# Substitutions in a nanobody modelled against a Spo0A homolog

The starting design was a 123-residue nanobody directed at a stage 0 sporulation protein A homolog from Bacillota. All structures and effects on binding described here were computed, and none was measured.

Target sequence: MNINEMTVLICDDSMFARKKLSMSISGFGVKAVYEAADGEEAVSKYKEFKPDVVFMDIIMPKVTGIEALKQIIAEDPDAKVIMASSVGTQSHLKDALKSGAVDFLQKPIADNDALNVLENVAKGVL

Starting nanobody: QVQLQESGGGLVQPGGSLRLSCAASGDLGIVSYTGWYRQAPGHQRELVAVKHYSGAENYTESVKGRFTISRDNARKMVYLQMNSLKPEDTAVYYCNAKIIRVRGGPVGVYNYWGQGTQVTVSS

Predicted complex (target, then binder):
Amino acid sequence: MNINEMTVLICDDSMFARKKLSMSISGFGVKAVYEAADGEEAVSKYKEFKPDVVFMDIIMPKVTGIEALKQIIAEDPDAKVIMASSVGTQSHLKDALKSGAVDFLQKPIADNDALNVLENVAKGVL
Amino acid sequence: QVQLQESGGGLVQPGGSLRLSCAASGDLGIVSYTGWYRQAPGHQRELVAVKHYSGAENYTESVKGRFTISRDNARKMVYLQMNSLKPEDTAVYYCNAKIIRVRGGPVGVYNYWGQGTQVTVSS
């Protein structure tokens, strides 16, 4: 598929980080960008919109990013969830990766890293 | 501190097979995924196959059903079995590992590359 046919969900409880990434991804020309400020909203919006790619912060209120990942994968084993964080523990990172996250990015997410992920998902390699 | 060394490239006839190996050494940390890229003359480097931490595998469409990525964690090895080779598979093949490190809190994400091994498919 092409980048302009893709839909993206961005999940981060920091409004600044969420809006910055949303602007970057919109600038790449994707079809739609959805946002979630917590893990509960992330799961709800995944079920509603079935986005092609999810960027998921590990630490969020209500339902954590790792819990949201697990719920999303249970509903859709083919979900393309990219975890992001600036901090974490080995156990959190391993849990996310074992649960089916397809990639992991260091925050703040650079534009070229976000674009590369979108391109690889569009090609079916991630 | 992480080194990747590819081997197993060579010259093969169309329809033939090759097995590429990638030996990893050093402090690996958490390996998010390992993959094989290739670059043909005049083309950009492209991701061909990925083995995720979870064990899931993904392939670019042009190699599905012909190439198989595998991993031996005990030996720190990653393999690419290439069957039914075609002239368009001719390229330099690179092993890649995406590694996550955690040092008491902060997260770092790092990409490591091998030097490449040549695969030539020609009659």

Residues are numbered sequentially along each chain, without an antibody numbering scheme.

The nanobody sat across a helix, a strand and neighbouring loops of the target. Its I30 and S32 (CDR1) and Y53 (CDR2) covered the target helix from Q90 to K98. Nanobody H52 met target V102, while L47 and N58 rested against the target's C-terminal tail.

In CDR3, nanobody K98 formed a salt bridge with target D103 and a hydrogen bond to the backbone of target F104. Nanobody I100, V102, V107 and V109 covered a patch around target L93 and F104, and G105 and V107 paired backbone to backbone with target G88 and S86.

Each candidate was compared with the parent sequence, meaning the best design up to that point.

## Candidate 1

Y59Q in CDR2, together with K98P, I100V and V102L in CDR3, was predicted to be damaging, so the parent sequence was kept. Proline at nanobody position 98 lost both the salt bridge to target D103 and the hydrogen bond to target F104, a plausible cause. Nanobody V100 kept its predecessor's partners, L102 shifted from target L93 toward G88 and Q90, and position 59 stayed peripheral.

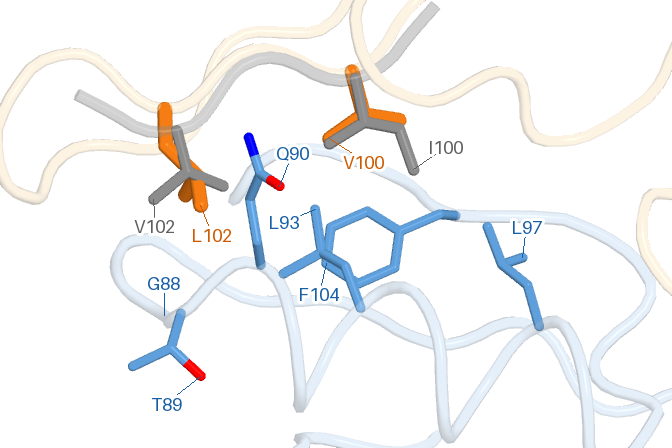
V102L and I100V near target T89, L93 and F104, with old side chains gray, new ones orange and target residues blue. Here and below, any dashes link polar atoms that lie close in one sampled model; the text goes by what most predictions agree on, which may be fewer bonds.

## Candidate 2

With Y33R and T34Y in CDR1, predicted affinity increased, and this candidate became the parent sequence. Nanobody Y33 had only grazed the target, whereas R33 formed a salt bridge with target D103, giving that carboxylate a second positive partner beside nanobody K98. Position 34 made no steady contact before or after. The new charge pair is the likelier explanation, although neither substitution was tested alone.

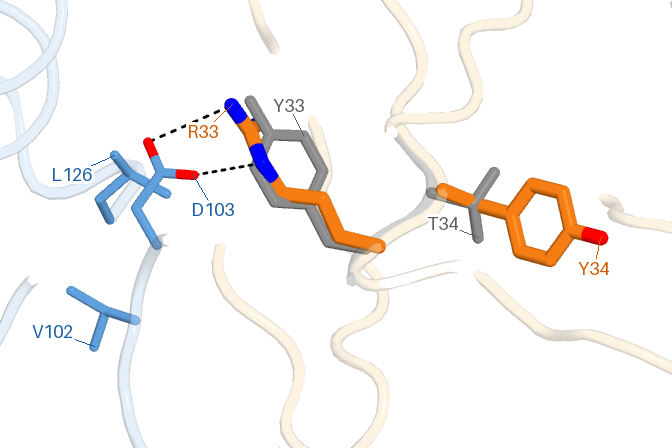
Y33R and T34Y beside target V102, D103 and L126.

## Candidate 3

The CDR2 substitutions V50Y and N58M decreased predicted affinity and were dropped. Where valine had scarcely reached the target's tail, Y50 hydrogen-bonded to the backbone of target V125 and leaned on L126. Nanobody M58 kept the contact with V125 but gave up L126, and T60 lost V125. With gains as well as losses, the contacts offered no clear explanation.

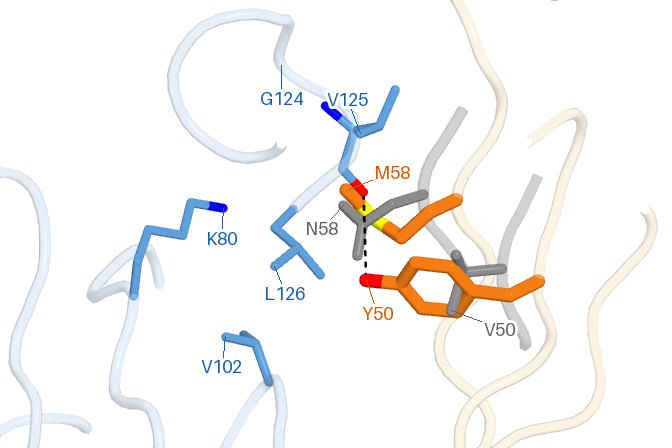
N58M and V50Y near target G124, V125 and L126.

## Candidate 4

G108Y in CDR3 was predicted to be tolerated, with no real change, and the parent sequence stayed. Like the glycine, the tyrosine only brushed target Q106. Neighbouring nanobody V107 gained contact with target L93 but lost its backbone hydrogen bond to Q106. There appeared to be room for a ring here, but little for it to grip.

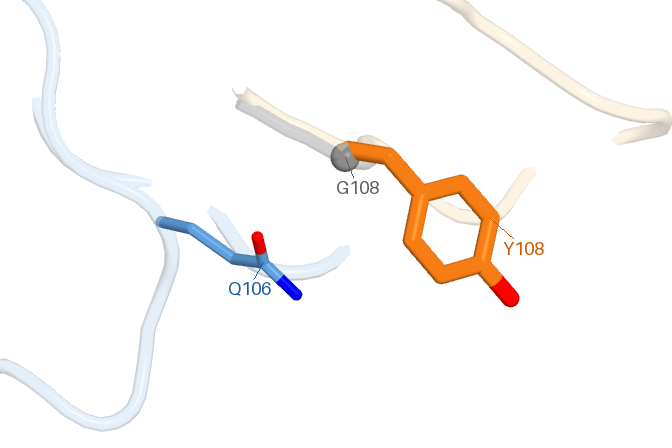
G108Y beside target Q106.

## Candidate 5

Combining I30S in CDR1 with V109I in CDR3 was predicted to be severely damaging, and neither was kept. Nanobody I30 had lain against target Q90, L93 and K94, all of which the small, polar serine lost. Nanobody I109 still met target F104 and Q106 and added L105, but lacked the backbone hydrogen bond to Q106. Nanobody S32 and Y53 also lost helix contacts, suggesting that reduced cover of the helix contributed.

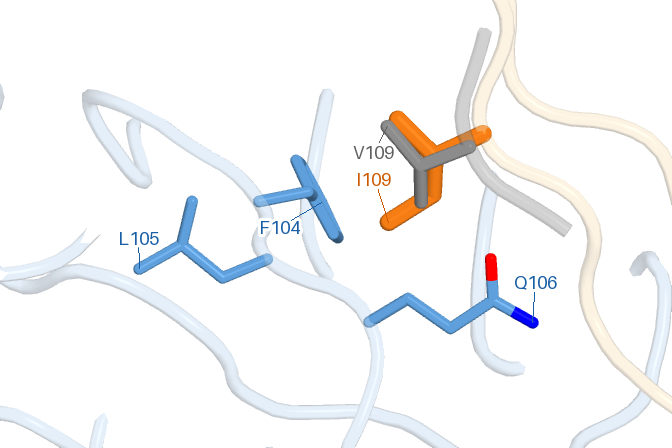
V109I against target F104, L105 and Q106.

## Candidate 6

For H52Y and Y59H in CDR2 with G105A and V107D in CDR3, predicted affinity decreased sharply, and the set was discarded. No reliable pose emerged, so the new contacts are unknown. In the parent sequence, V107 had nestled against target V87 and F104, where an aspartate would face the cost of burying a charge. That is one possible cause among the substitutions.

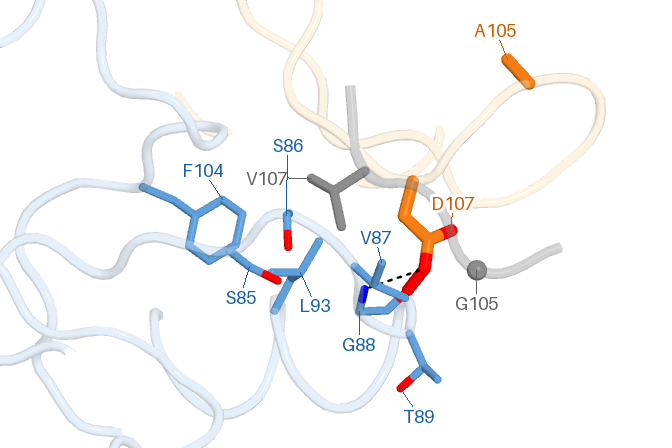
V107D and G105A near target S86, V87, G88 and F104.

## Candidate 7

S32N in CDR1 and K98T in CDR3 were predicted to be strongly damaging, leaving the parent sequence in place. Nanobody N32 traded contact with target L97 for a hydrogen bond to D103. Threonine, short and uncharged, reproduced neither the lysine's salt bridge to target D103 nor its bond to the F104 backbone. A neutral hydrogen bond apparently could not offset these losses, even with nanobody R33 present.

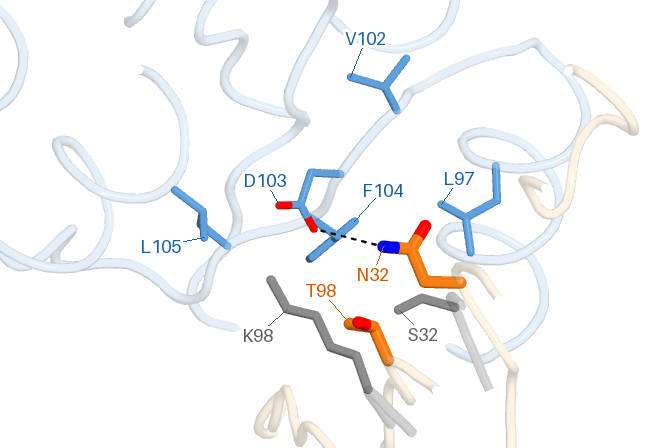
S32N and K98T near target L97, D103 and F104.

## Candidate 8

Y53R in CDR2, with K98E, G105E and V109N in CDR3, brought a large decrease in predicted affinity and was not carried forward. The complex could not be modelled with confidence. Judging from the parent sequence, nanobody E98 would face the like charge of target D103, and R53 would approach target K94 and K98, against which the tyrosine had rested. Either repulsion could have contributed.

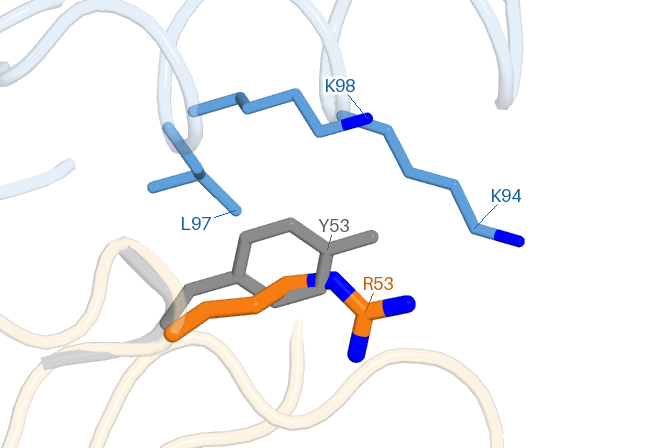
Y53R laid onto the earlier design's pose, beside target K94, L97 and K98.

## Candidate 9

S32P (CDR1), Y59F (CDR2), V102M and G108W (both CDR3) were together predicted to be damaging and were set aside. Nanobody P32 still touched target L97, and F59 remained marginal. Nanobody M102 added target Q90 to its contacts with T89 and L93, while W108 settled against target Q106. The contacts did not account for the decline, a reminder that touching more of the target need not improve a design.

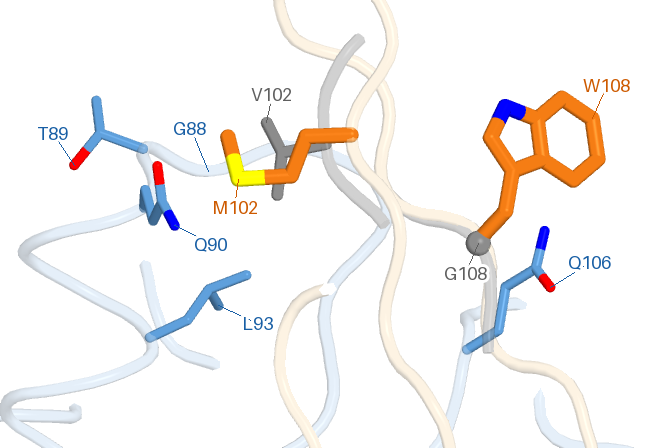
V102M and G108W near target T89, Q90, L93 and Q106.

## Candidate 10

Predicted affinity decreased steeply with R33K in CDR1 and V50P, Y53R and Y59W in CDR2, so the parent sequence stood. No dependable pose was obtained. Lysine preserved the charge that had paired with target D103, but proline could have distorted the nanobody strand at position 50, and arginine again replaced the ring that had lain on the target's lysines. These possibilities could not be separated.

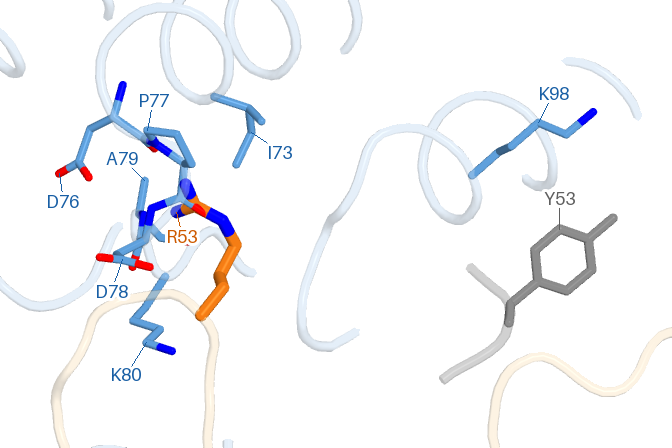
Y53R laid onto the earlier design's pose, with target D76, D78, K80 and K98 among the residues drawn.

## Candidate 11

On its own, V107Q in CDR3 was predicted to be highly damaging, and valine was retained. The valine had fitted against target S86, V87 and F104, whereas glutamine only skimmed the surface. Both backbone pairings, nanobody 107 with target S86 and G105 with target G88, disappeared, as did contact between nanobody V102 and target L93. A compact hydrophobic side chain here probably seats this whole stretch of CDR3.

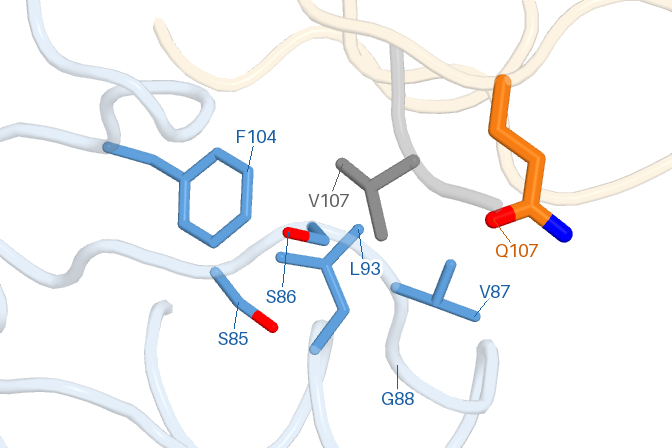
V107Q near target S86, V87, L93 and F104.

## Candidate 12

The single CDR2 substitution N58G was predicted to be advantageous and entered the parent sequence. Asparagine had pressed against target V125 and L126, but glycine barely reached V125, and nanobody T60 lost that contact too. The gain therefore had no evident source in the contacts. Removing the side chain may have relieved crowding at the target's tail or freed the nanobody backbone.

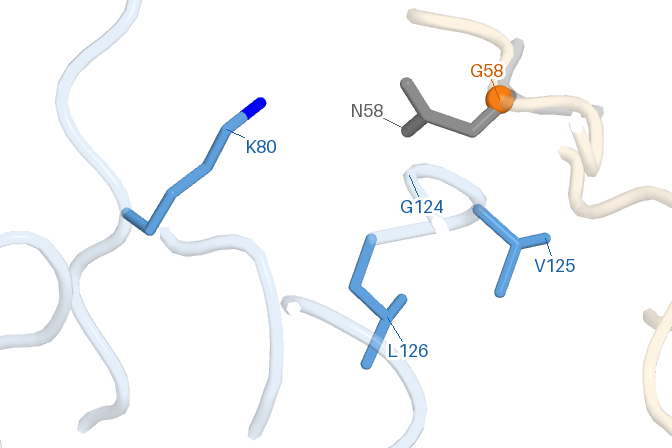
N58G beside target G124, V125 and L126.

## Candidate 13

I99V in CDR3 left predicted affinity essentially unchanged and was not adopted. Neither residue made steady contact with the target, despite lying between the interface residues K98 and I100 of the nanobody. Side chains alternate direction along an extended chain, so this one probably pointed away.

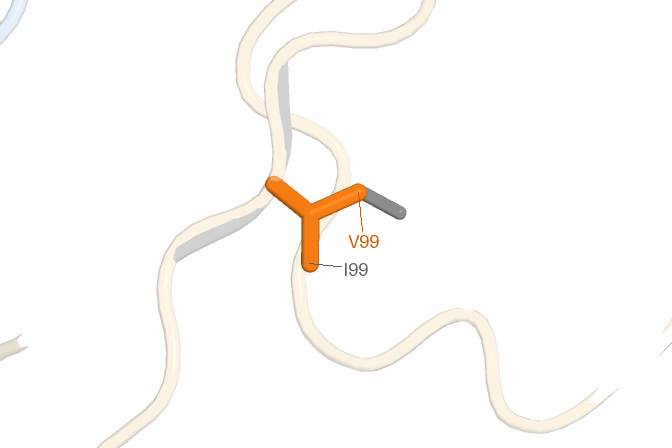
I99V, with no target residue close enough to be drawn.

## Candidate 14

Pairing G58Q in CDR2 with G105S in CDR3 decreased predicted affinity greatly, and both glycines were kept. Nanobody Q58 restored contact with target L126. Nanobody S105 lost the backbone hydrogen bond to target G88 and only grazed S86 and V87, while V109 lost its bond to target Q106. Renewed bulk at the tail, a disturbed CDR3 backbone or both could have been responsible.

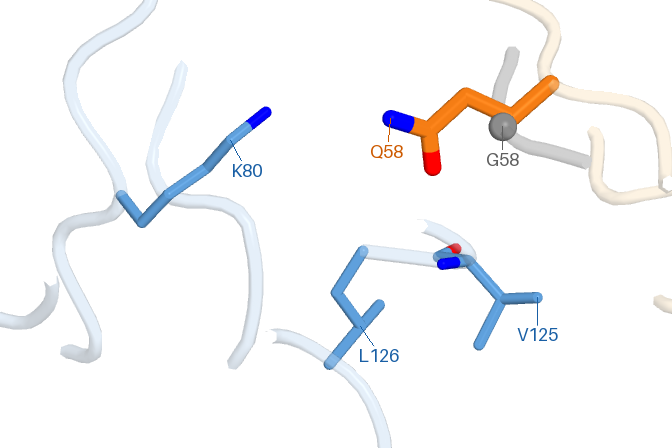
G58Q near target K80, V125 and L126.

## Candidate 15

S32A (CDR1), H52L (CDR2), G108T and Y110H (both CDR3) increased predicted affinity, and all were carried forward. Nanobody A32 and L52 kept their respective partners, target L97 and V102, now meeting them with nonpolar side chains. Nanobody T108 made firmer contact with target Q106, although V107 lost its backbone bond to that residue. Position 110 stayed out of contact. Better hydrophobic matching is a reasonable inference, but no substitution can be credited individually.

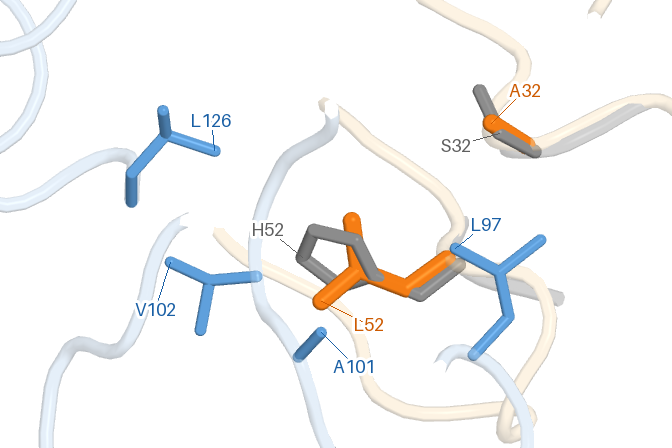
H52L and S32A near target L97, A101 and V102.

## Candidate 16

G105F in CDR3 was predicted to be damaging, so the parent sequence was unchanged. The ring lay against target V87, but the glycine's backbone hydrogen bond to target G88 was gone. Glycine can adopt backbone angles that other residues find costly, which may be why every candidate replacing it here fared worse.

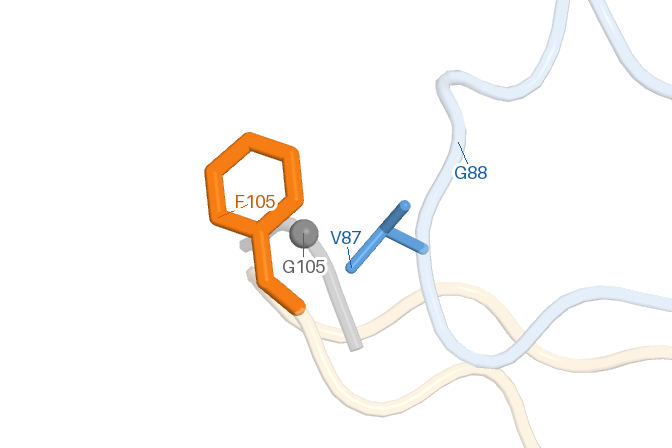
G105F beside target V87 and G88.

## The resulting design

Candidate 15 was the best overall, with predicted affinity far above that of the starting design. It carried S32A, Y33R, T34Y, H52L, N58G, G108T and Y110H, and its interface was modelled with confidence.

Final nanobody: QVQLQESGGGLVQPGGSLRLSCAASGDLGIVARYGWYRQAPGHQRELVAVKLYSGAEGYTESVKGRFTISRDNARKMVYLQMNSLKPEDTAVYYCNAKIIRVRGGPVTVHNYWGQGTQVTVSS

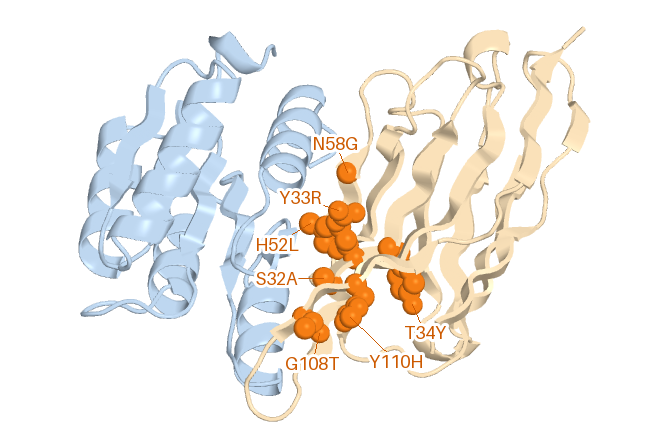
The whole final complex, with the target pale blue, the nanobody pale orange and side chains that differ from the start as orange spheres.

## What this target wants from a binder

The predictions favor a CDR3 that pairs its backbone with target S86 and G88 and covers the hydrophobic patch at L93 and F104. Single substitutions gave the clearest evidence, supporting valine at nanobody 107, glycine at 105 and, beside the target's tail, glycine at 58.

Grouped substitutions suggest that target D103 is best met by two positive side chains, nanobody R33 and K98. They also favor nonpolar or aromatic cover of the target helix by I30, A32 and Y53, with L52 against target V102. Nanobody I100, V102 and V109 completed the hydrophobic surface, while positions 99 and 108 each accepted a change.

The predictions argue against polar residues at nanobody 107, side chains at 105 and loss of the lysine at 98. More tentatively, they disfavor a small polar residue at 30, arginine at 53 and added bulk against the target's tail.